# Mutating a two-helix minibinder against a Pseudomonas NlpC/P60 protein

An arginine on a short helix sits at the heart of this site, offering a binder both a positive tip to pair with and a long stem to lean on. It belongs to our target, an NlpC/P60 domain-containing protein from an unclassified Pseudomonas.

The target sequence, possibly one domain of the protein: MTDLANYMRAPYVDGARGPLAFDCWGLCVAIRTGVFGLPLLPSLGSVGRNRLRDNTMAYRELKQGMKECSPEPGAIAAVFRGQLMAHVGVVVEIEGRLKVIDTNPGGVRVRTVRDFESDYPRVVYYK

The starting binder, 65 residues long: SEEEKMDKKIDIIFQMWDKVEAKLDELEAAGMSEKEREKMSDMMDDLAVWMLENLTIEELEELLQ

Computed backbone of the complex, before any changes:
């Protein structure tokens, strides 16, 4: 188990990459490196006013170096609408259970993998 | 490959998105509300998903021109 408290308190801001605020991709990049010590993914920054476009640009970067996997700590949980990535979270382990931490307007949430998958139409994991 | 074809379709849709975003920027500067802009972005998202599923590369290229 790792300390997620600072991430959980951060507000959502489109294009934010931390340390005080994040959007969904920014949170995933920060947690993968800061919590799991994994290689830094491109931050990409927000270049437009459309989340689906920006998230799909992030997906095209992540698929170049990562492979589809089962949910496990450190994995990216990618949420799709058809072939476009609409949202993203990171799998963490809390008290022996796998959960996904993500952020949307309204703030950070932590849900079990099962609850996360029930809230979104299609989820694919990458590590 | 099928992955390369999908990537090409996404590239074309991104070019269309860039053009629509530029127009929405003009309209917002001219008084379009944030609520109205968000509604237009939602419609654009729905259309992008539909076009990827239903149009060929050739059809997308024709629309881009």
């Amino acid at each position: 188990m790792t300390d997620l408290a600072n991430y959980m308190r951060a507000p959502y801001v489109d294009g934010a990459r931390g340390p005080l605020a994040f959007d969904c991709w920014g949170l995933c990049v920060a947690i993968r490196t800061g919590v799991f010590g994994l290689p830094l993914l491109p931050s990409l920054g927000s270049v437009g006013r459309n989340r689906l476009r920006d998230n799909t640009m992030a997906y095209r970067e992540l698929k170049q170096g990562m492979k589809e996997c089962s949910p496990e700590p450190g994995a990216i949980a990618a949420v799709f609408r058809g072939q476009l990535m609409a949202h993203v979270g990171v799998v963490v382990e809390i008290e022996g259970r796998l959960k996904v931490i993500d952020t949307n307007p309204g703030g950070v949430r932590v849900r079990t993998v099962r609850d996360f998958e029930s809230d979104y139409p299609r989820v694919v994991y990458y590590k | 490959s099928e992955e390369e074809k999908m990537d090409k379709k996404i590239d074309i849709i991104f070019q269309m998105w860039d053009k629509v975003e530029a127009k929405l920027d003009e309209l917002e500067a001219a008084g379009m509300s944030e609520k109205e802009r968000e509604k237009m972005s939602d419609m654009m998202d729905d259309l992008a998903v539909w076009m990827l599923e239903n149009l060929t590369i050739e059809e997308l290229e024709e629309l881009l021109q």

That arginine is R53, and the target's R49, R60, K63 and R81 add more positive charge around it. The binder meets them with acidic side chains, while its I10, F14 and W17 lie along the target helix. Structures and binding effects here are model predictions, so experiments could tell a different story.

Every mutation is in the binder. Each variant is made from, and compared with, the best design so far, which we call the reference.

1. D7N removes a salt bridge to target K63, and L52F enlarges a binder leucine resting against target L84. The predicted association is strongly disfavored relative to the reference. N7 hydrogen-bonds to target R60, F52 meets target Q83, and binder W17 loses its hold on target N50, L52 and R53. The lost charge or the added bulk may unsettle the fit.

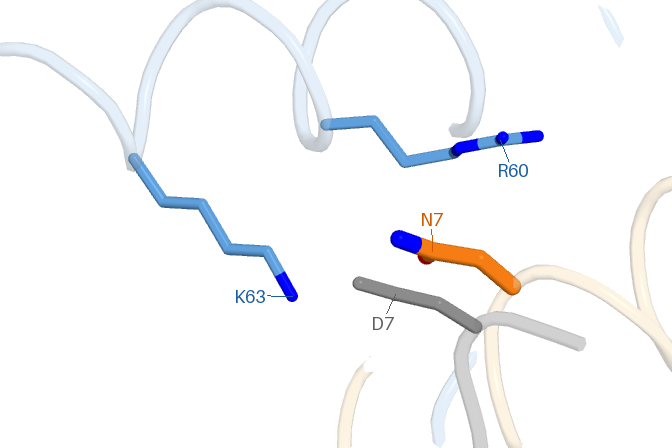
D7N near target R60 and K63, with the old side chain in gray, the new one in orange and target residues in blue. Each close-up shows one of several predicted models, with close polar atoms joined by dashes; the text goes by what most predictions agree on, which may be fewer bonds.

2. E21H changes a residue that grazes target R49 and N50. D45I replaces one that hydrogen-bonds to N50 and touches target L52. The modelled interface binds worse. H21 lies against R49 and N50, while I45 meets target R81 instead of its old partners. Isoleucine cannot supply the side-chain hydrogen bond, a plausible cost.

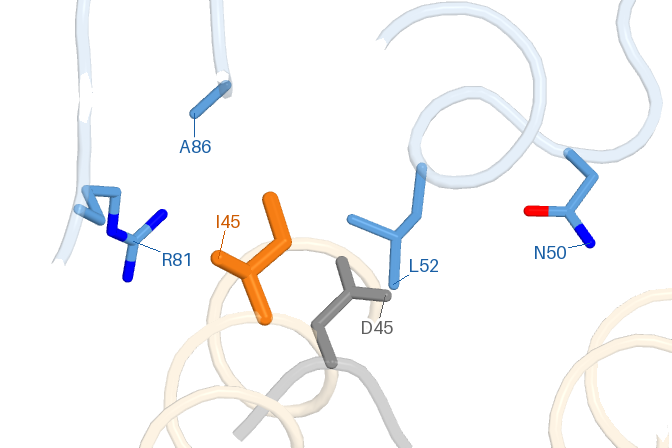
D45I with target N50, L52, R81 and A86.

3. W17F shrinks the ring lying against target N50, L52 and R53, and M44F replaces a methionine that only brushes N50. This variant is predicted to bind better and becomes the reference. F17 keeps N50 and R53, F44 has no lasting target contact, and binder S41 gains a hydrogen bond to N50. The smaller ring may fit more comfortably, or F44 may help seat the helices.

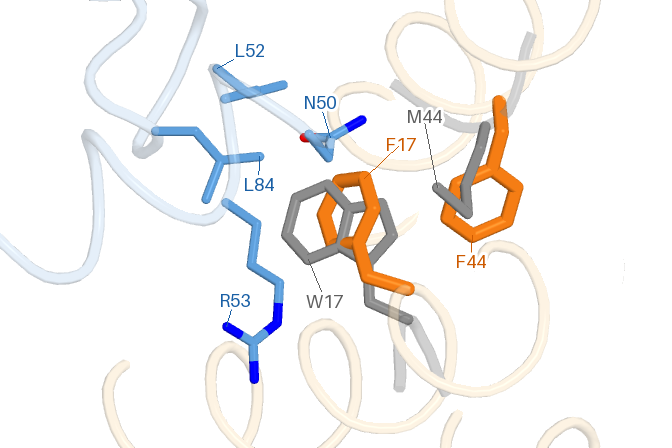
W17F and M44F with target N50, L52, R53 and L84.

4. F17I removes the ring against target N50 and R53, and R37V removes a positive charge beside target R49. S41T alters a hydrogen-bond partner of N50, and V49S makes a contact with target R81 polar. The computed association is heavily disfavored. No reliable bound arrangement emerges, so contacts cannot explain the result.

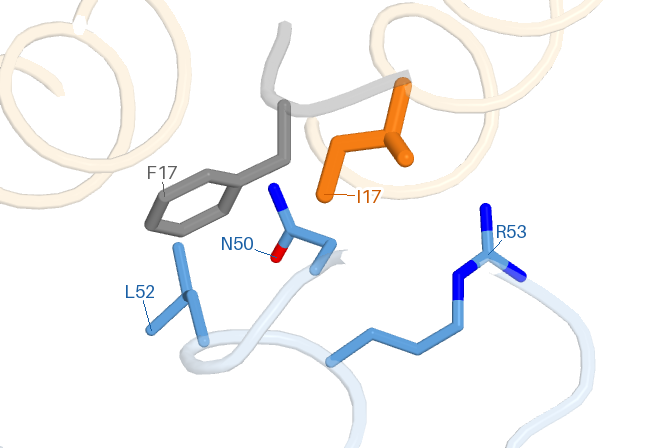
F17I with target N50, L52 and R53.

5. E3A trims a residue just reaching target K63, and D11Y removes a salt bridge to target R60. E21D and R37A shorten two neighbors of target R49. The predicted interface binds worse. A3 and Y11 have no steady partners, D21 still touches R49, and A37 hardly does. Binder D7 takes over the R60 bridge, but I10 loses R60, so looser packing may contribute.

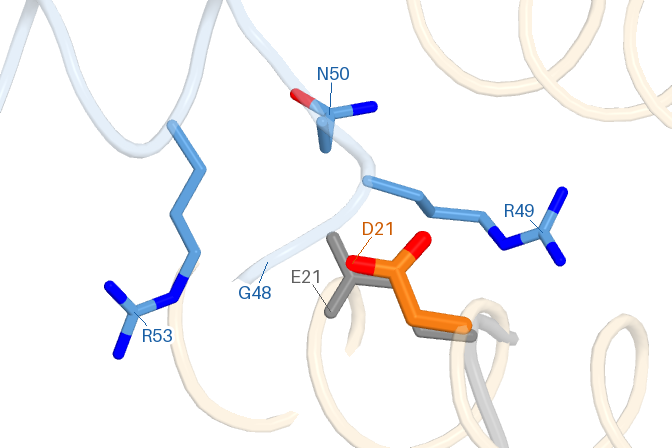
E21D with target G48, R49, N50 and R53.

6. D7R reverses a charge at the edge of target R60 and K63, and D18Y removes the salt bridge to target R53. E21D and S41D alter contacts with target R49 and N50, respectively. The variant is expected to bind far worse. Its placement is uncertain, though adding an arginine and removing an ion pair plausibly suit this positive surface poorly.

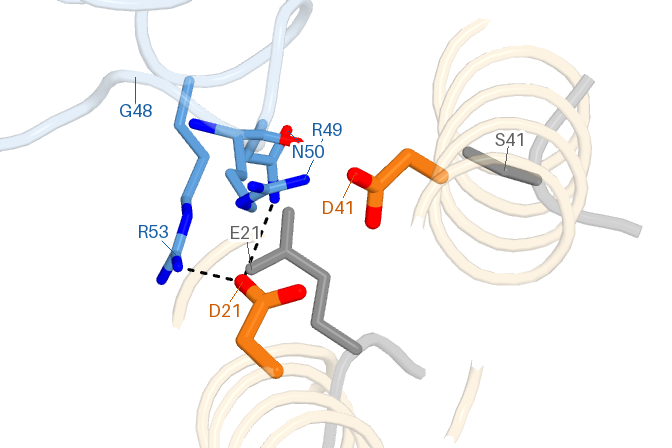
E21D and S41D with target G48, R49, N50 and R53.

7. F14Y adds a hydroxyl to the ring nestled among target R53, T56, M57 and R60. D45N neutralizes the aspartate beside target N50 and L52. The predicted association is strongly disfavored, with no dependable docking position. Both changes look mild, but the hydroxyl may lack room, or position 45 may need its charge.

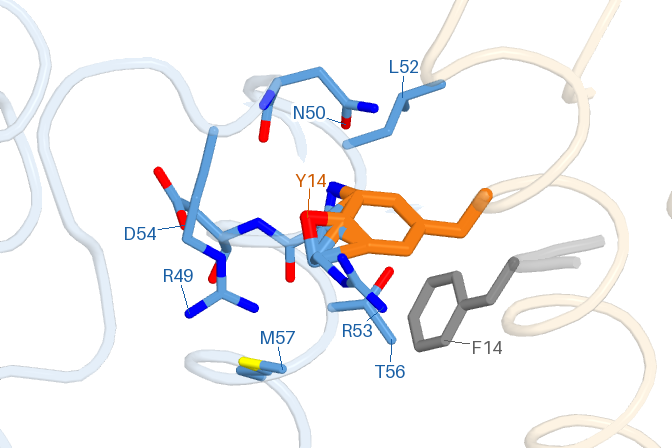
F14Y with target R49, N50, L52, R53, D54, T56 and M57.

8. I10K puts a positive charge against target R60, and D25Q removes a salt bridge to target R49. D45Y replaces a hydrogen-bond partner of target N50, and L52Q makes the contact with target L84 polar. The modelled interface binds much worse and never settles convincingly. Repulsion between K10 and R60 is one possible cause.

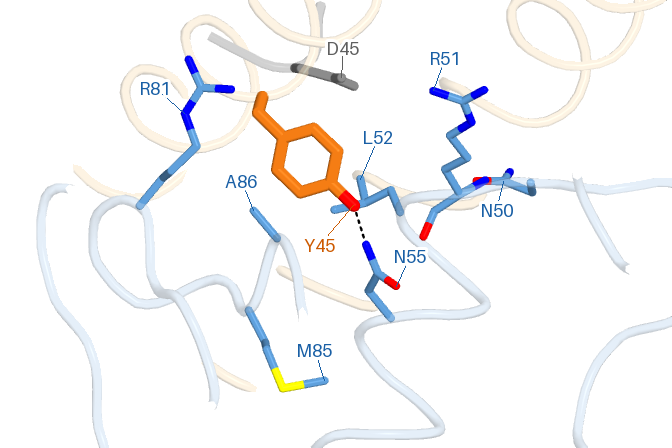
D45Y with target N50, R51, L52, N55, R81, M85 and A86.

9. F14W and F17K change the two rings flanking target R53. E34I removes a salt bridge to target R49, and D45T alters the contact with target N50 and L52. The variant is predicted to bind far worse. There is no trustworthy structure to inspect, but crowding and a lysine beside R53 are reasonable suspects.

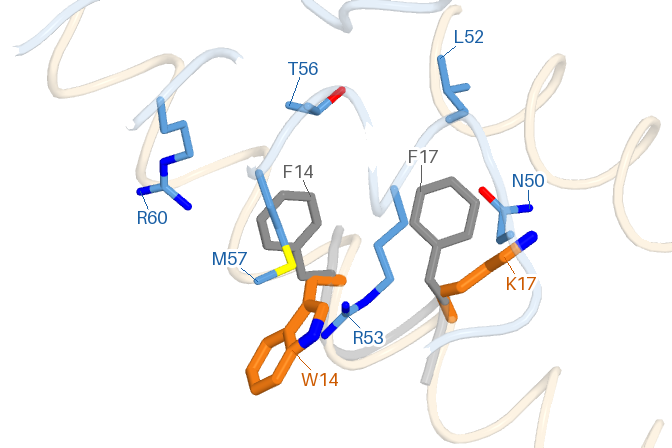
F14W and F17K, laid onto the earlier design's pose, with target N50, L52, R53, T56, M57 and R60.

10. D7G and D11S remove acids near target R60, the latter a salt-bridge partner. F17L changes the ring against target N50 and R53, and D45P replaces another N50 contact. The computed association is heavily disfavored, and the binder's position is unresolved. Glycine and proline both tend to destabilize helices, so the fold itself may suffer.

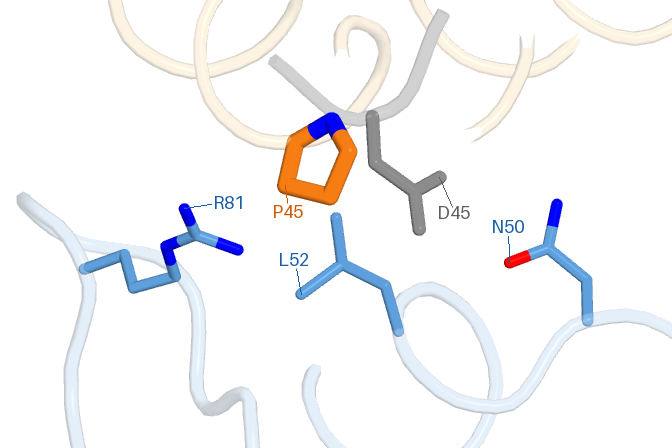
D45P with target N50, L52 and R81.

11. S1N changes the first residue, which has no steady target contact. D7E lengthens an acid that only skims target R60 and K63. The modelled interface binds about the same, so the reference stays. N1 remains uninvolved, and E7 forms salt bridges to both R60 and K63. Binder E28 and R37 lose contacts with target R49, however, perhaps cancelling the gain.

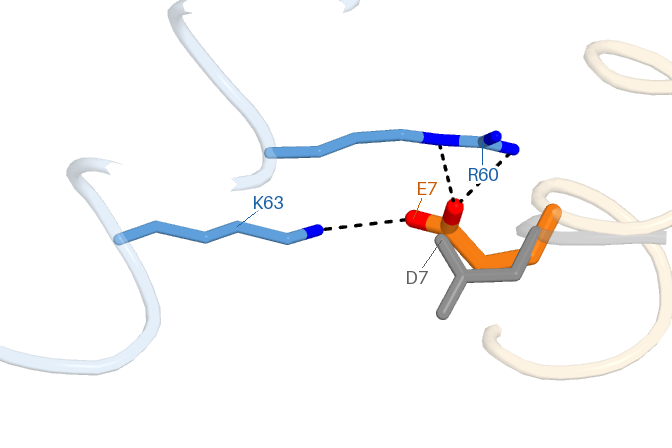
D7E with target R60 and K63.

12. I10L reshapes a contact with target R60, and F14L replaces the ring among target R53, T56, M57 and R60. The variant is predicted to bind better and becomes the reference. L14 keeps the ring's partners, and L10 adds target Y59. Binder D7 bridges to R60, and F17 reaches target L84. The leucines may let the helix settle closer, though their effects cannot be separated.

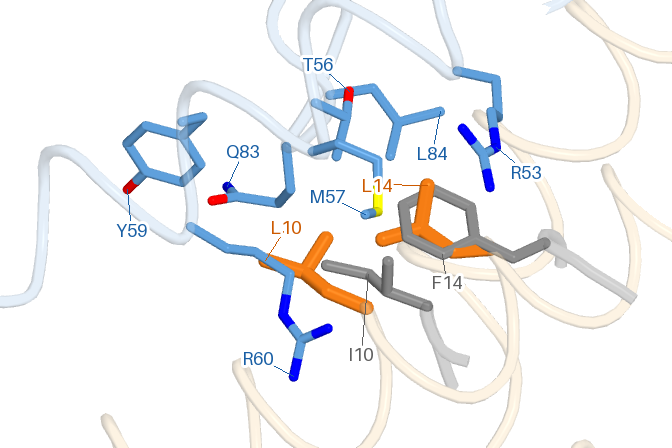
F14L and I10L with target R53, T56, M57, Y59, R60, Q83 and L84.

13. L14A cuts back the leucine among target R53, T56, M57 and R60, and E53K reverses a binder charge that grazes target G82. The predicted association is strongly disfavored. The binder shifts: A14 keeps only R53 and gains a backbone hydrogen bond with target N50, L10 leaves target Y59 and R60, and K53 has no steady partner. Alanine is probably too small to anchor the helix.

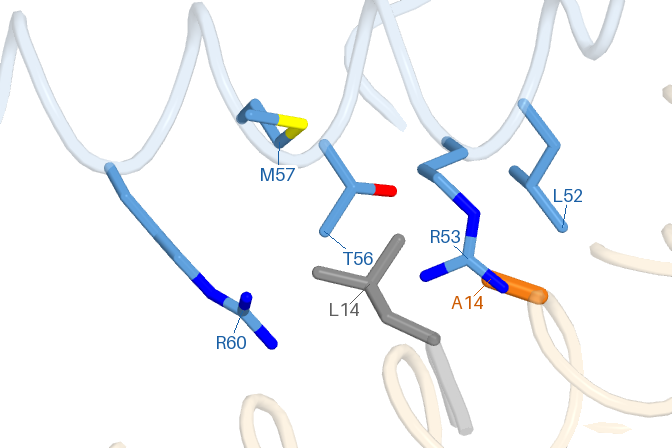
L14A with target L52, R53, T56, M57 and R60.

14. D11Y removes a salt bridge to target R60, and L14W enlarges the side chain among target R53, T56, M57 and R60. The computed interface binds far worse. Y11 finds no stable contact, W14 keeps only R53 and T56, and binder F17 loses target L52 and L84. The bigger ring touches less, suggesting that it props the helices apart.

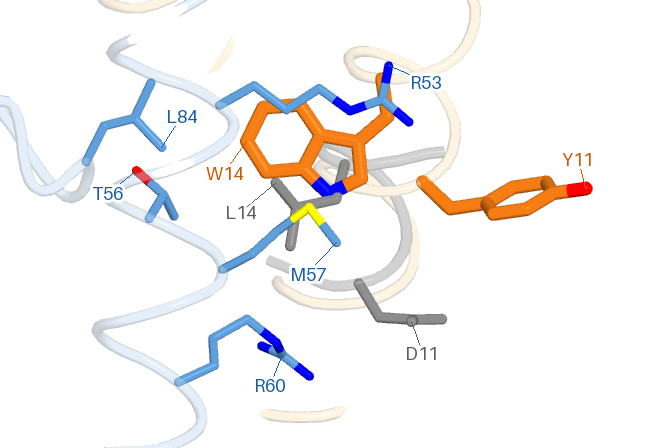
L14W and D11Y with target R53, T56, M57, R60 and L84.

15. F17R replaces the ring against target N50, L52, R53 and L84, and R37Q neutralizes a charge beside target R49. The variant is expected to bind worse. Q37 hydrogen-bonds to R49, and R17 to its backbone, but R17 brings its own positive charge close and loses R53 and L84. One repulsion seems to be traded for another, with poorer packing.

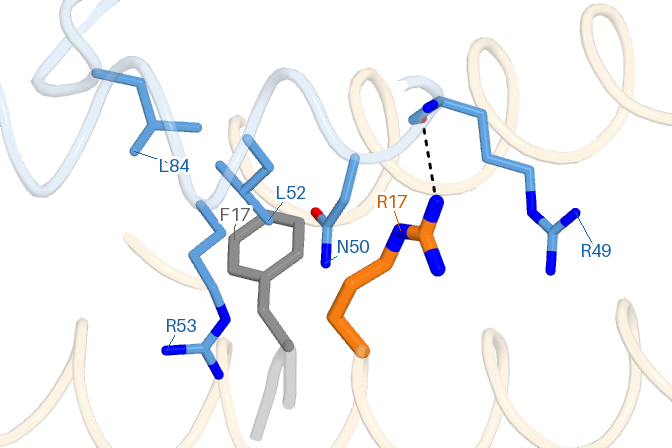
F17R with target R49, N50, L52, R53 and L84.

16. M6T shortens a contact with target Q83, and L14I reshapes the leucine between target R53 and R60. D25Y changes a marginal neighbor of target R49, and D45W replaces a hydrogen-bond partner of target N50. The modelled association is heavily disfavored. T6 hydrogen-bonds to Q83, Y25 has no steady partner, and W45 spreads over a patch including target L52, R81 and L84. The binder shifts, and L10, D11 and I14 lose their packing against R60. The tryptophan may gain its contacts by displacing the rest.

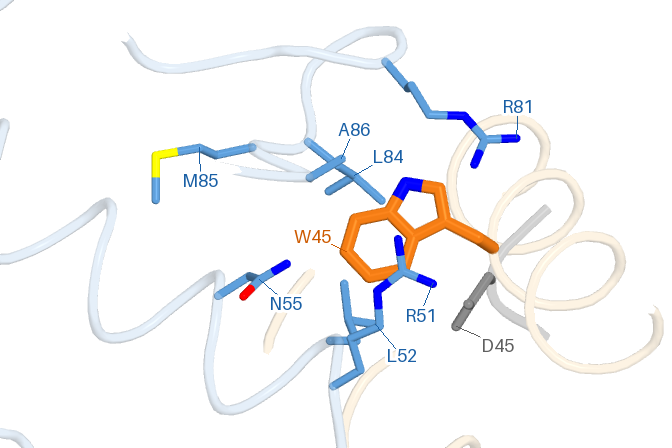
D45W with target R51, L52, N55, R81, L84, M85 and A86.

17. L10I restores isoleucine at the contact with target Y59 and R60, and D11S removes a salt bridge to R60. E21L changes a neighbor of target N50, and L52V shortens the binder leucine against target Q83 and L84. The interface is predicted to bind better, making this the reference. I10 keeps R60, S11 just brushes it, L21 keeps N50 and V52 keeps Q83. Binder E3 gains a salt bridge to target K63, while F17 loses L84 and E34 loses its bridge to target R49. These contacts do not clearly explain the gain, though leucine may steady the helix.

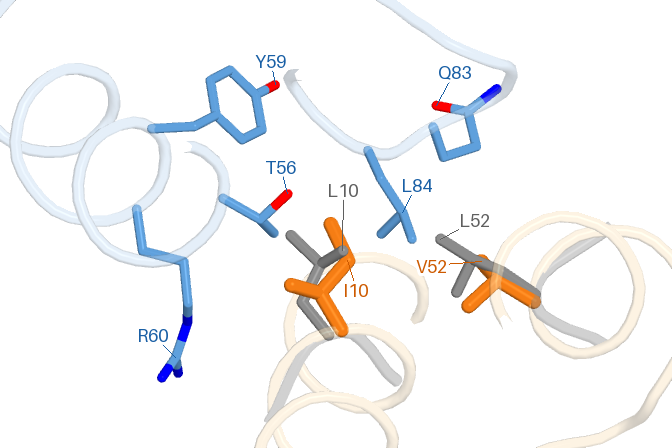
L10I and L52V with target T56, Y59, R60, Q83 and L84.

Variant 17 is the best design overall: SEEEKMDKKISIILQMFDKVLAKLDELEAAGMSEKEREKMSDMFDDLAVWMVENLTIEELEELLQ

It carries D11S, F14L, W17F, E21L, M44F and L52V relative to the start. It is predicted to bind far better than the starting design, with a confidently modelled interface.

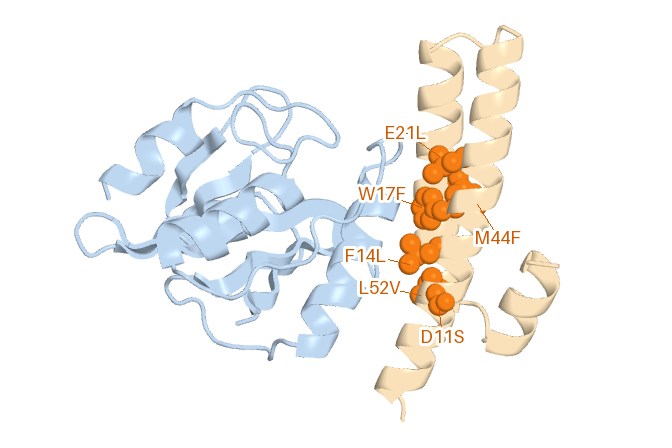
The final complex, with the target in pale blue, the binder in pale orange and side chains that differ from the start as orange spheres.

What does this target want? The predictions favor moderately sized hydrophobic side chains along the binder's first helix: isoleucine or leucine at 10 against target R60, leucine at 14 against R53, T56 and M57, and phenylalanine at 17 against N50, L52 and R53. Binder L21 extends this strip to N50, while M6 and V52 meet target Q83.

Around that strip, the favored design pairs acids with the target's positive charges: E3 with K63, D7 with R60, D18 with R53, D25 and E28 with R49, and D46 with R81, which binder V49 also touches. The bridge from position 11 appears dispensable. Binder S41 and D45 hydrogen-bond to target N50, and every variant that replaces D45 is predicted to bind worse, though each carries other mutations too.

With that same caveat, the predictions argue against alanine, isoleucine, tyrosine or tryptophan at 14, giving up the ring at 17, new positive charges facing the target's arginines, and glycine or proline within the helices. They favor side chains that fit the existing arrangement over those that simply touch more of the target.